Minibinder design against the MazF toxin

An aspartate in a loop near the N terminus of MazF presents its negative charge to the binder, close to a shallow patch of leucine and glycines. MazF, the toxin partner of MazE, is the target here, and the binder is a helical miniprotein of 65 residues. Every structure, and every gain, loss or tie, is computed rather than measured.

Target sequence: MTRIGITPDQGDIVLIPIPFTDLSSQKRRPVIIISNDHYNQTAADMVVVAMTSNPVLTPYSFTITSADLVLGTLNRPGIVRVDTIYTLHQTLITRTFGRVNIRTLNRIRALLRELTAQKPDNRPA

Starting binder: MSAAELAAELDRLLRELERRHPDDAKEIQEMHEQFRSQGEQKGESEEQEKERLRYFIRKVERALQ

Folding the sequences together gives this model.
């Protein structure tokens, strides 16, 4: 189904339902939309990377604060996990939480490029 | 453009959208009010206000296409 009206934008932080959450009052997970605006306007889906408050950093994750947002605020630092990628239907968006700045979006792009870069084969001959 | 000029432009575009796609206009208005209220409460700068207004202007413009 194509919705012509309101589409999400690349860089938006949106909340998605968490189907296996315990009975806590917080049942939504933040994700950052990485699919470009043309894709978001023409597809039913969107491609996103996960955000978490879990402080475990990996080579493809980094910390953001409210200073990294053009819209919205974070009560505490968030972890962007660039290697946790989903394709999700746009109707799963329950709320737009905010929007990252261009520097943060470019940082995500750089980590995606590194994640998908061809690496030398270091197996023994 | 000033923040006042951007706010007037957003208001004009939202009135046009309400005529053509009233449910979309309502959704964008609610989203904009959410961020406007957050910004007011947290003391957003004029530049932050302008960036918020530009974002919602672009959202309405796309919805009108």
């Amino acid at each position: 189904m194509t919705r012509i009206g309101i589409t999400p934008d690349q860089g938006d932080i949106v909340l998605i339902p968490i189907p296996f959450t315990d009975l806590s009052s917080q049942k939504r997970r933040p994700v950052i939309i990485i699919s470009n605006d043309h894709y978001n306007q023409t597809a039913a889906d969107m491609v996103v990377v996960a955000m978490t408050s879990n402080p475990v950093l990996t080579p493809y994750s980094f910390t953001i604060t409210s200073a990294d947002l053009v819209l919205g605020t974070l009560n505490r630092p968030g972890i962007v996990r660039v290697d946790t990628i989903y394709t999700l239907h746009q109707t799963l968006i329950t709320r737009t939480f905010g929007r990252v700045n261009i520097r943060t979006l470019n940082r995500i792009r750089a980590l995606l490029r590194e994640l998908t870069a061809q690496k030398p084969d270091n197996r023994p001959a | 453009m000033s923040a006042a000029e951007l706010a007037a432009e957003l208001d004009r575009l939202l009135r046009e959208l309400e005529r053509r796609h009233p449910d979309d206009a309502k959704e964008i208005q609610e989203m904009h009010e959410q961020f406007r209220s957050q910004g007011e409460q947290k003391g957003e700068s004029e530049e932050q206000e302008k960036e918020r207004l530009r974002y919602f202007i672009r959202k309405v413009e796309r919805a009108l296409q």

Target residues are always labelled as such, and all others belong to the binder. At the start, binder helix 2 runs from target R3 and I6 past target T96 to target T73, while helix 3 faces target D9, D12 and L71. Each step changes the working design, meaning the best so far.

The first step, D24P+E27N+M31Q+A63E, deserves a look because it impairs predicted binding. Proline gives up D24's salt bridge to target R3 and its contact with target I6. N27 still rests on that isoleucine, Q31 hydrogen-bonds to target T96, and E63 reaches target R3 and the target T7 backbone. These new polar contacts apparently fail to cover the losses, which include F35's contact with target T96, but no single change can be blamed.

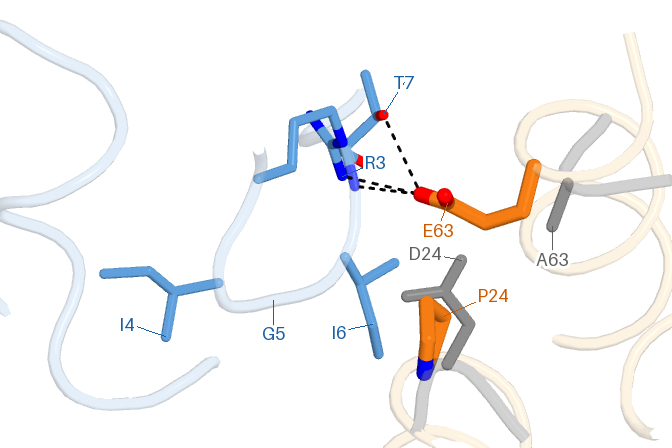
A63E and D24P beside target R3 to T7, with old side chains gray, new ones orange and target residues blue. Only one of the repeated predictions is pictured each time, with dashes for its possible hydrogen bonds; the text follows the consensus of the predictions, so the two can differ.

Against the working design, F35S likely loses heavily on binding. The phenylalanine on helix 2 lies across target L71, G72, T96, F97 and G98, where the glycines leave a surface suited to a flat ring. Serine is probably too small and polar to cover it, and the variant cannot be reliably placed on the target.

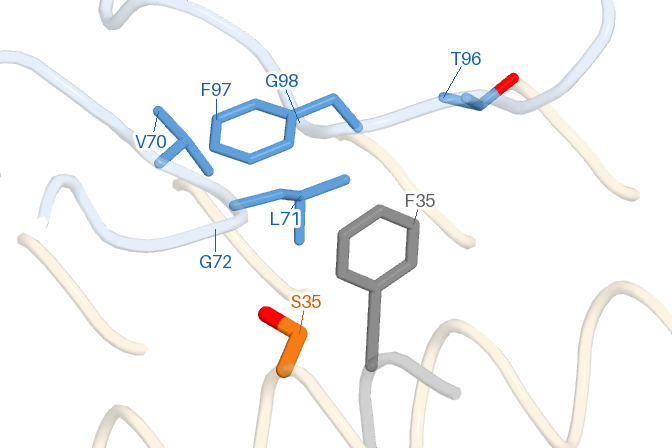
F35S with target V70 to G72 and T96 to G98.

The complex bearing D24M+F35Q+R52L+K59N is likely far looser than that of the working design. Along with the ring, it removes the charges that pair D24 with target R3 and K59 with target D9 and D12, and replaces the arginine lying against target L71. No dependable arrangement emerges, though losing F35 could be enough.

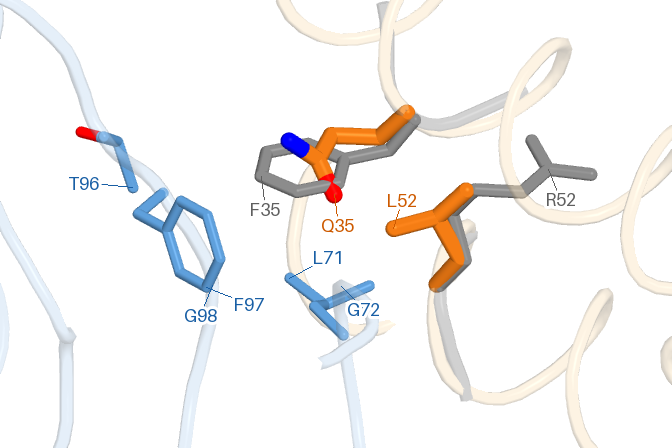
F35Q and R52L, overlaid on the earlier pose, with target L71, G72 and T96 to G98.

Modelled binding after E27F+M31Y+Q34Y+F35K moves sharply downward. The original side chains touch target I6, R95, T96 and the glycine patch, while the placement of the new ones is uncertain. Aromatic rings elsewhere on helix 2 do not appear to make up for the one removed from position 35.

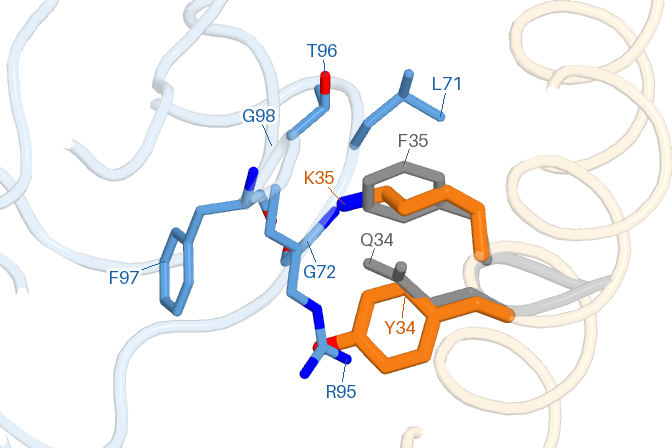
Q34Y and F35K, overlaid on the earlier pose, with target L71, G72 and R95 to G98.

Built from the working design, I28V+K42D+R62A+A63F is predicted to be much the weaker binder. R62A removes a salt bridge to target D9 and a contact with target Q41, I28V shortens a side chain touching target I6, and K42D reverses the charge beside target T73. The binder finds no convincing position even with F35 present, so that ring alone seems insufficient.

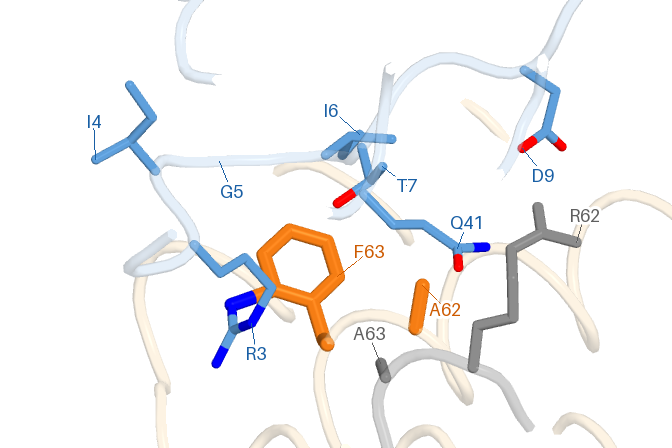
A63F and R62A near target R3 to T7, D9 and Q41.

Predicted engagement of the target by M31S stays about the same. The methionine's contact with target T96 disappears, as does Y55's packing against target D9, while Q38 picks up a hydrogen bond to target T73. Either these shifts cancel or the methionine contributes little. The change is not kept.

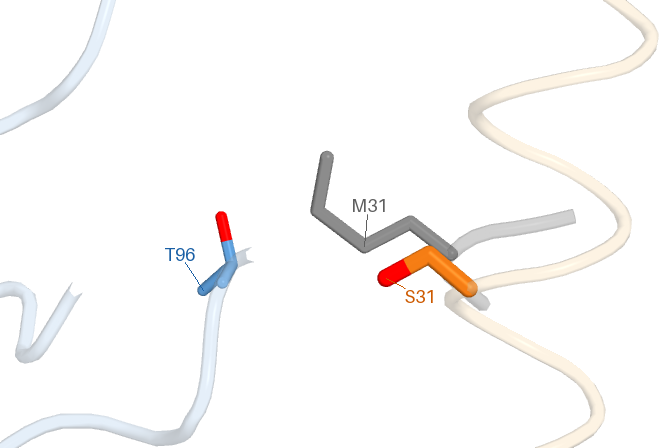
M31S beside target T96.

F35K is worth examining because it severely impairs predicted binding. Lysine has a long aliphatic stem, but no flat face to lay over target G72 and G98, and its charge would be costly to bury beside target L71. As with serine, no trustworthy complex forms, which suggests that length cannot replace the ring.

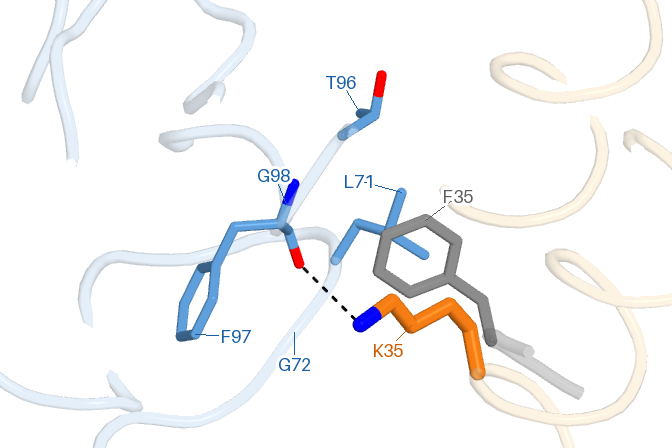
F35K with target L71, G72 and T96 to G98.

Against the working design, I28F likely ties on binding. Phenylalanine leans on target I6 as isoleucine does, while nearby D24 loses its hold on target R3 and I6. This edge of the interface seems to accept extra bulk without rewarding it, and the starting sequence remains the working design.

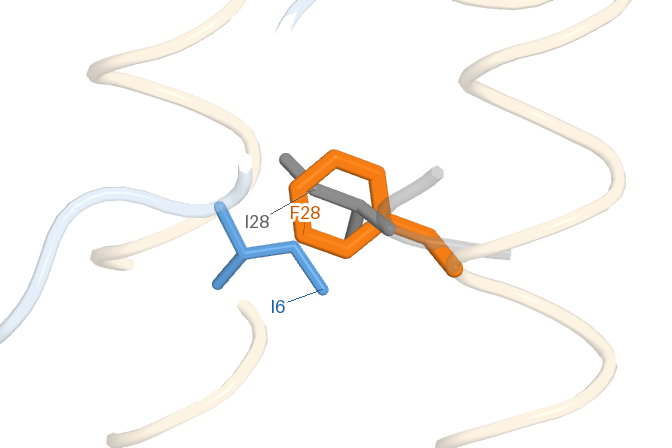
I28F beside target I6.

The complex bearing E51V is likely tighter than that of the working design. The glutamate on helix 3 has no lasting partner on the target, whereas valine sits against target V70. This plausibly extends the nonpolar contact around target L71, outweighing the loss of Q34's hydrogen bond to target R95. E51V is carried forward.

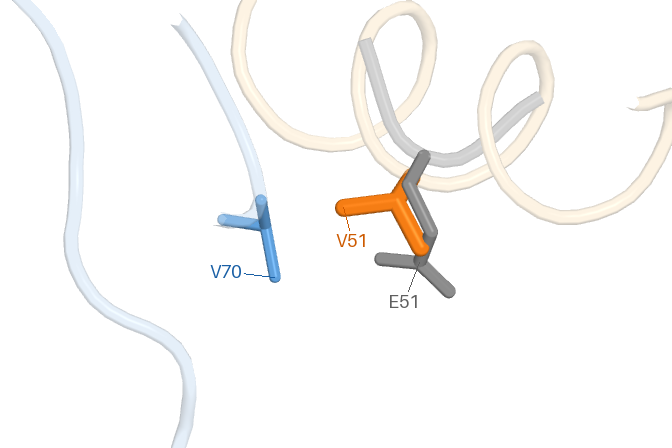
E51V beside target V70.

Computed binding after R62Q, relative to this new working design, moves steeply downward. Near the end of helix 3, the arginine forms a salt bridge with target D9 and lies against target Q41, while glutamine offers only a hydrogen bond to the aspartate. R58 and K59 gain salt bridges to target D9 and D12 respectively, but these apparently cannot substitute for a charge at position 62.

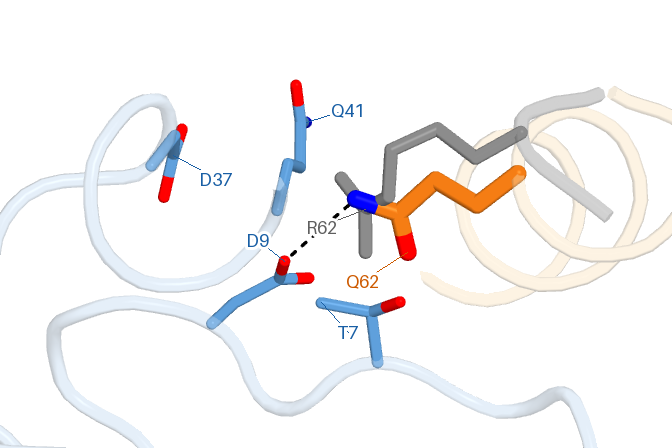
R62Q with target T7, D9, D37 and Q41.

The F35M+Y55F+R58K+R62H variant is expected to bind far more weakly than the working design. The changes look conservative, yet they remove the ring at 35, the Y55 hydroxyl that bonds to target D12, and most of the positive charge at 62. They also shorten the side chain paired with target D37. With no reliable structure, their shares of the loss are unknown.

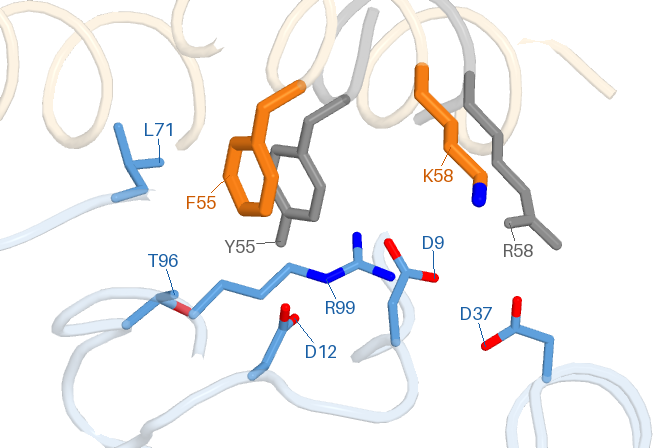
Y55F and R58K with target D9, D12, D37, L71, T96 and R99.

Predicted engagement by the R62N variant wanes. Asparagine is neutral and short, and only grazes target D9 and Q41, which again points to the value of the arginine's salt bridge. The contacts do not explain why it costs less than glutamine.

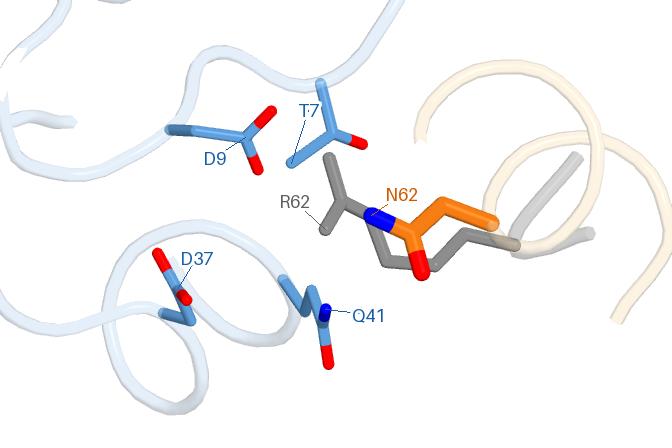
R62N with target T7, D9, D37 and Q41.

H21R merits a look because it impairs modelled binding. In the working design, this histidine in the loop before helix 2 lies against target R3 and hydrogen-bonds to it. Arginine keeps no stable contact, perhaps because the like charges repel, and the bond from the A63 backbone to target R3 goes too.

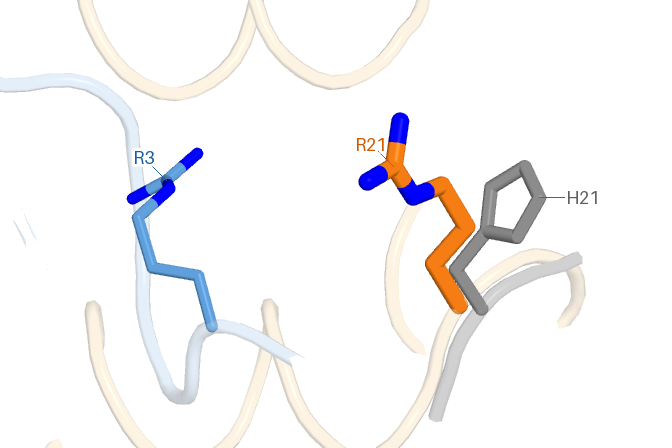
H21R beside target R3.

Against the working design, D24E+F35R+Q38A+A63L likely loses by a wide margin. D24E keeps its charge, Q38 only brushes target G72 and T73, and A63 binds through its backbone. That leaves the charged replacement of F35 as the main suspect, although the variant's position is too uncertain to check.

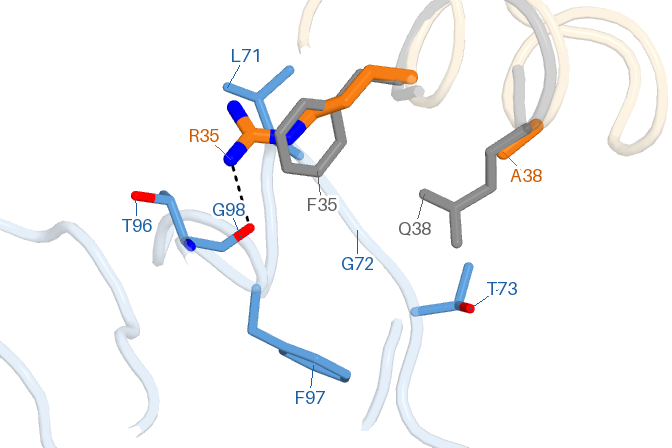
F35R and Q38A with target L71 to T73 and T96 to G98.

The complex bearing H21W is likely about as tight as that of the working design. Tryptophan loses the hydrogen bond but still lies against target R3. Taken with H21R, this suggests that a ring against that arginine matters more than the bond. Histidine stays.

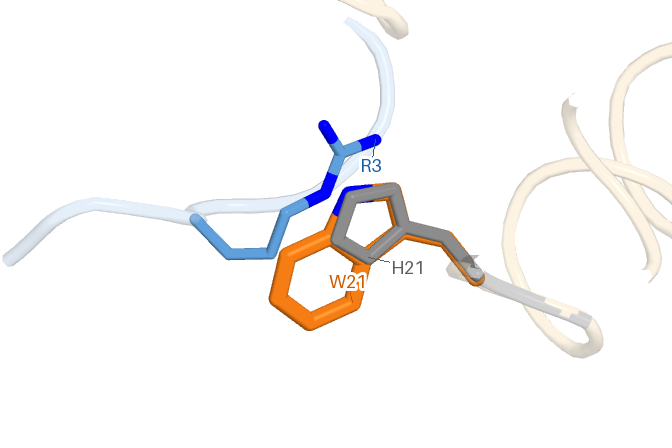
H21W beside target R3.

Modelled binding after Q34R+K42R+S45T+V60T moves upward. R42 keeps the contact with target T73 and adds a hydrogen bond to the target G72 backbone. R34 retains the bond to the target T96 backbone and lies against target R95, bringing like charges close, which arginines can tolerate by stacking. T45 and T60 make no sustained target contact. The arginines are the plausible source of the gain, but none of the changes is tested alone, and all four are carried forward.

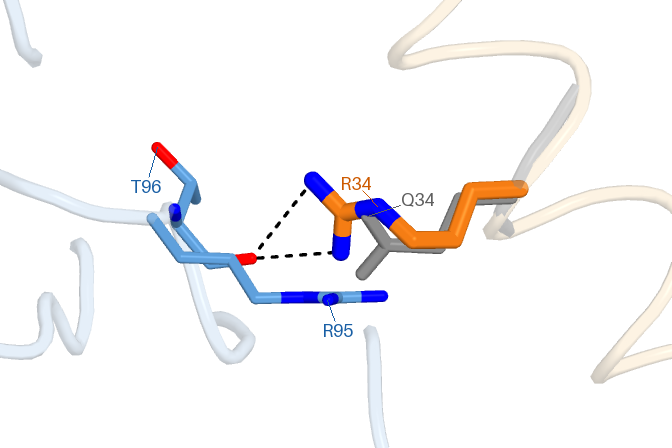
Q34R with target R95 and T96.

Built from this updated design, H21P+E27W+Q38T+R62Y is predicted to be much the weaker binder. It gives up the histidine that meets target R3 and the arginine that pairs with target D9, and no credible placement results. This agrees with the single changes at 62, though the other changes may add to the cost.

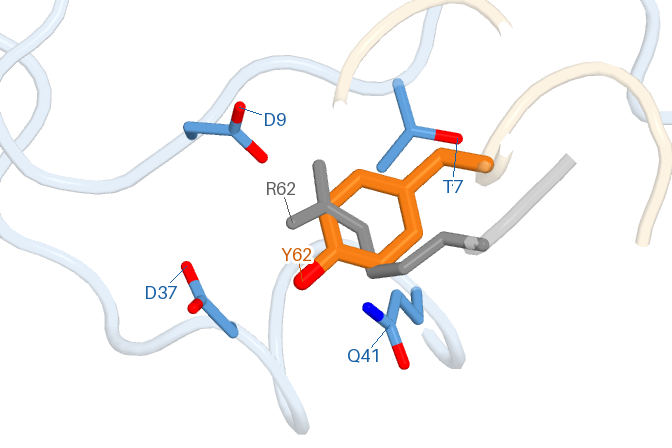
R62Y with target T7, D9, D37 and Q41.

Predicted engagement by D24E+M31W+R34Q+V51S wanes drastically. V51S removes the nonpolar partner of target V70, R34Q withdraws the arginine from target R95, and M31W adds bulk near target T96. Any of these could contribute, and the complex is too poorly defined to tell them apart.

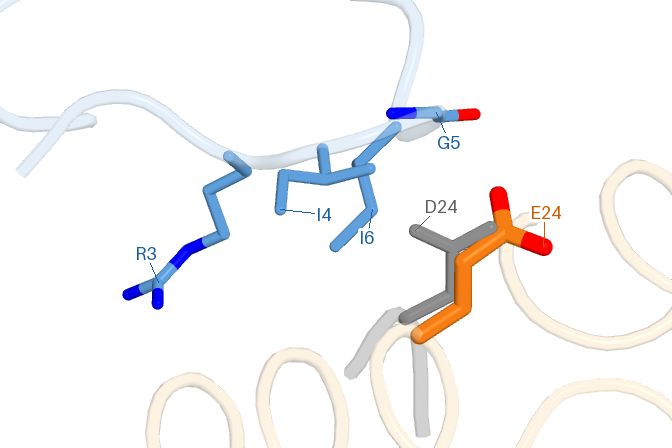
D24E near target R3 to I6.

The best design overall carries Q34R+K42R+S45T+E51V+V60T. It is predicted to bind far better than the start, and its interface is modelled with confidence.

Final binder: MSAAELAAELDRLLRELERRHPDDAKEIQEMHERFRSQGEQRGETEEQEKVRLRYFIRKTERALQ

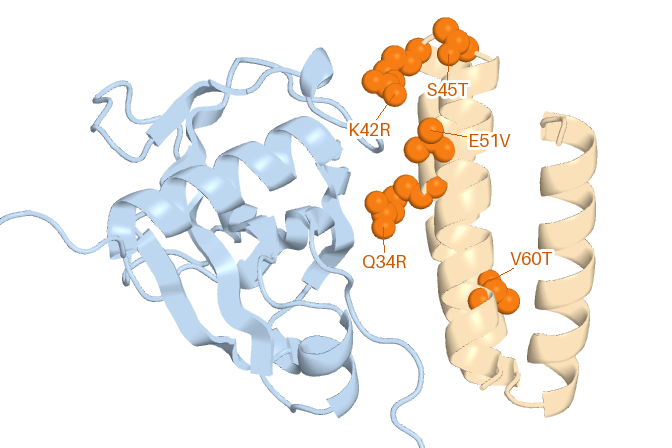
The final complex, with the target pale blue, the binder pale orange and side chains that differ from the start as orange spheres.

The predictions favor, above all, phenylalanine at 35 over the patch formed by target L71, G72 and T96 to G98, and arginine at 62 paired with target D9. They prefer valine to glutamate at 51, against target V70, and a histidine or tryptophan ring at 21, against target R3. Arginines at 34 and 42 are favored as part of a group of changes. Y55 and K59 suit the acidic patch of target D9 and D12, though neither is tested alone, while positions 28 and 31 allow some variation. The predictions argue against small polar or charged side chains at 35, neutral replacements at 62, and arginine at 21.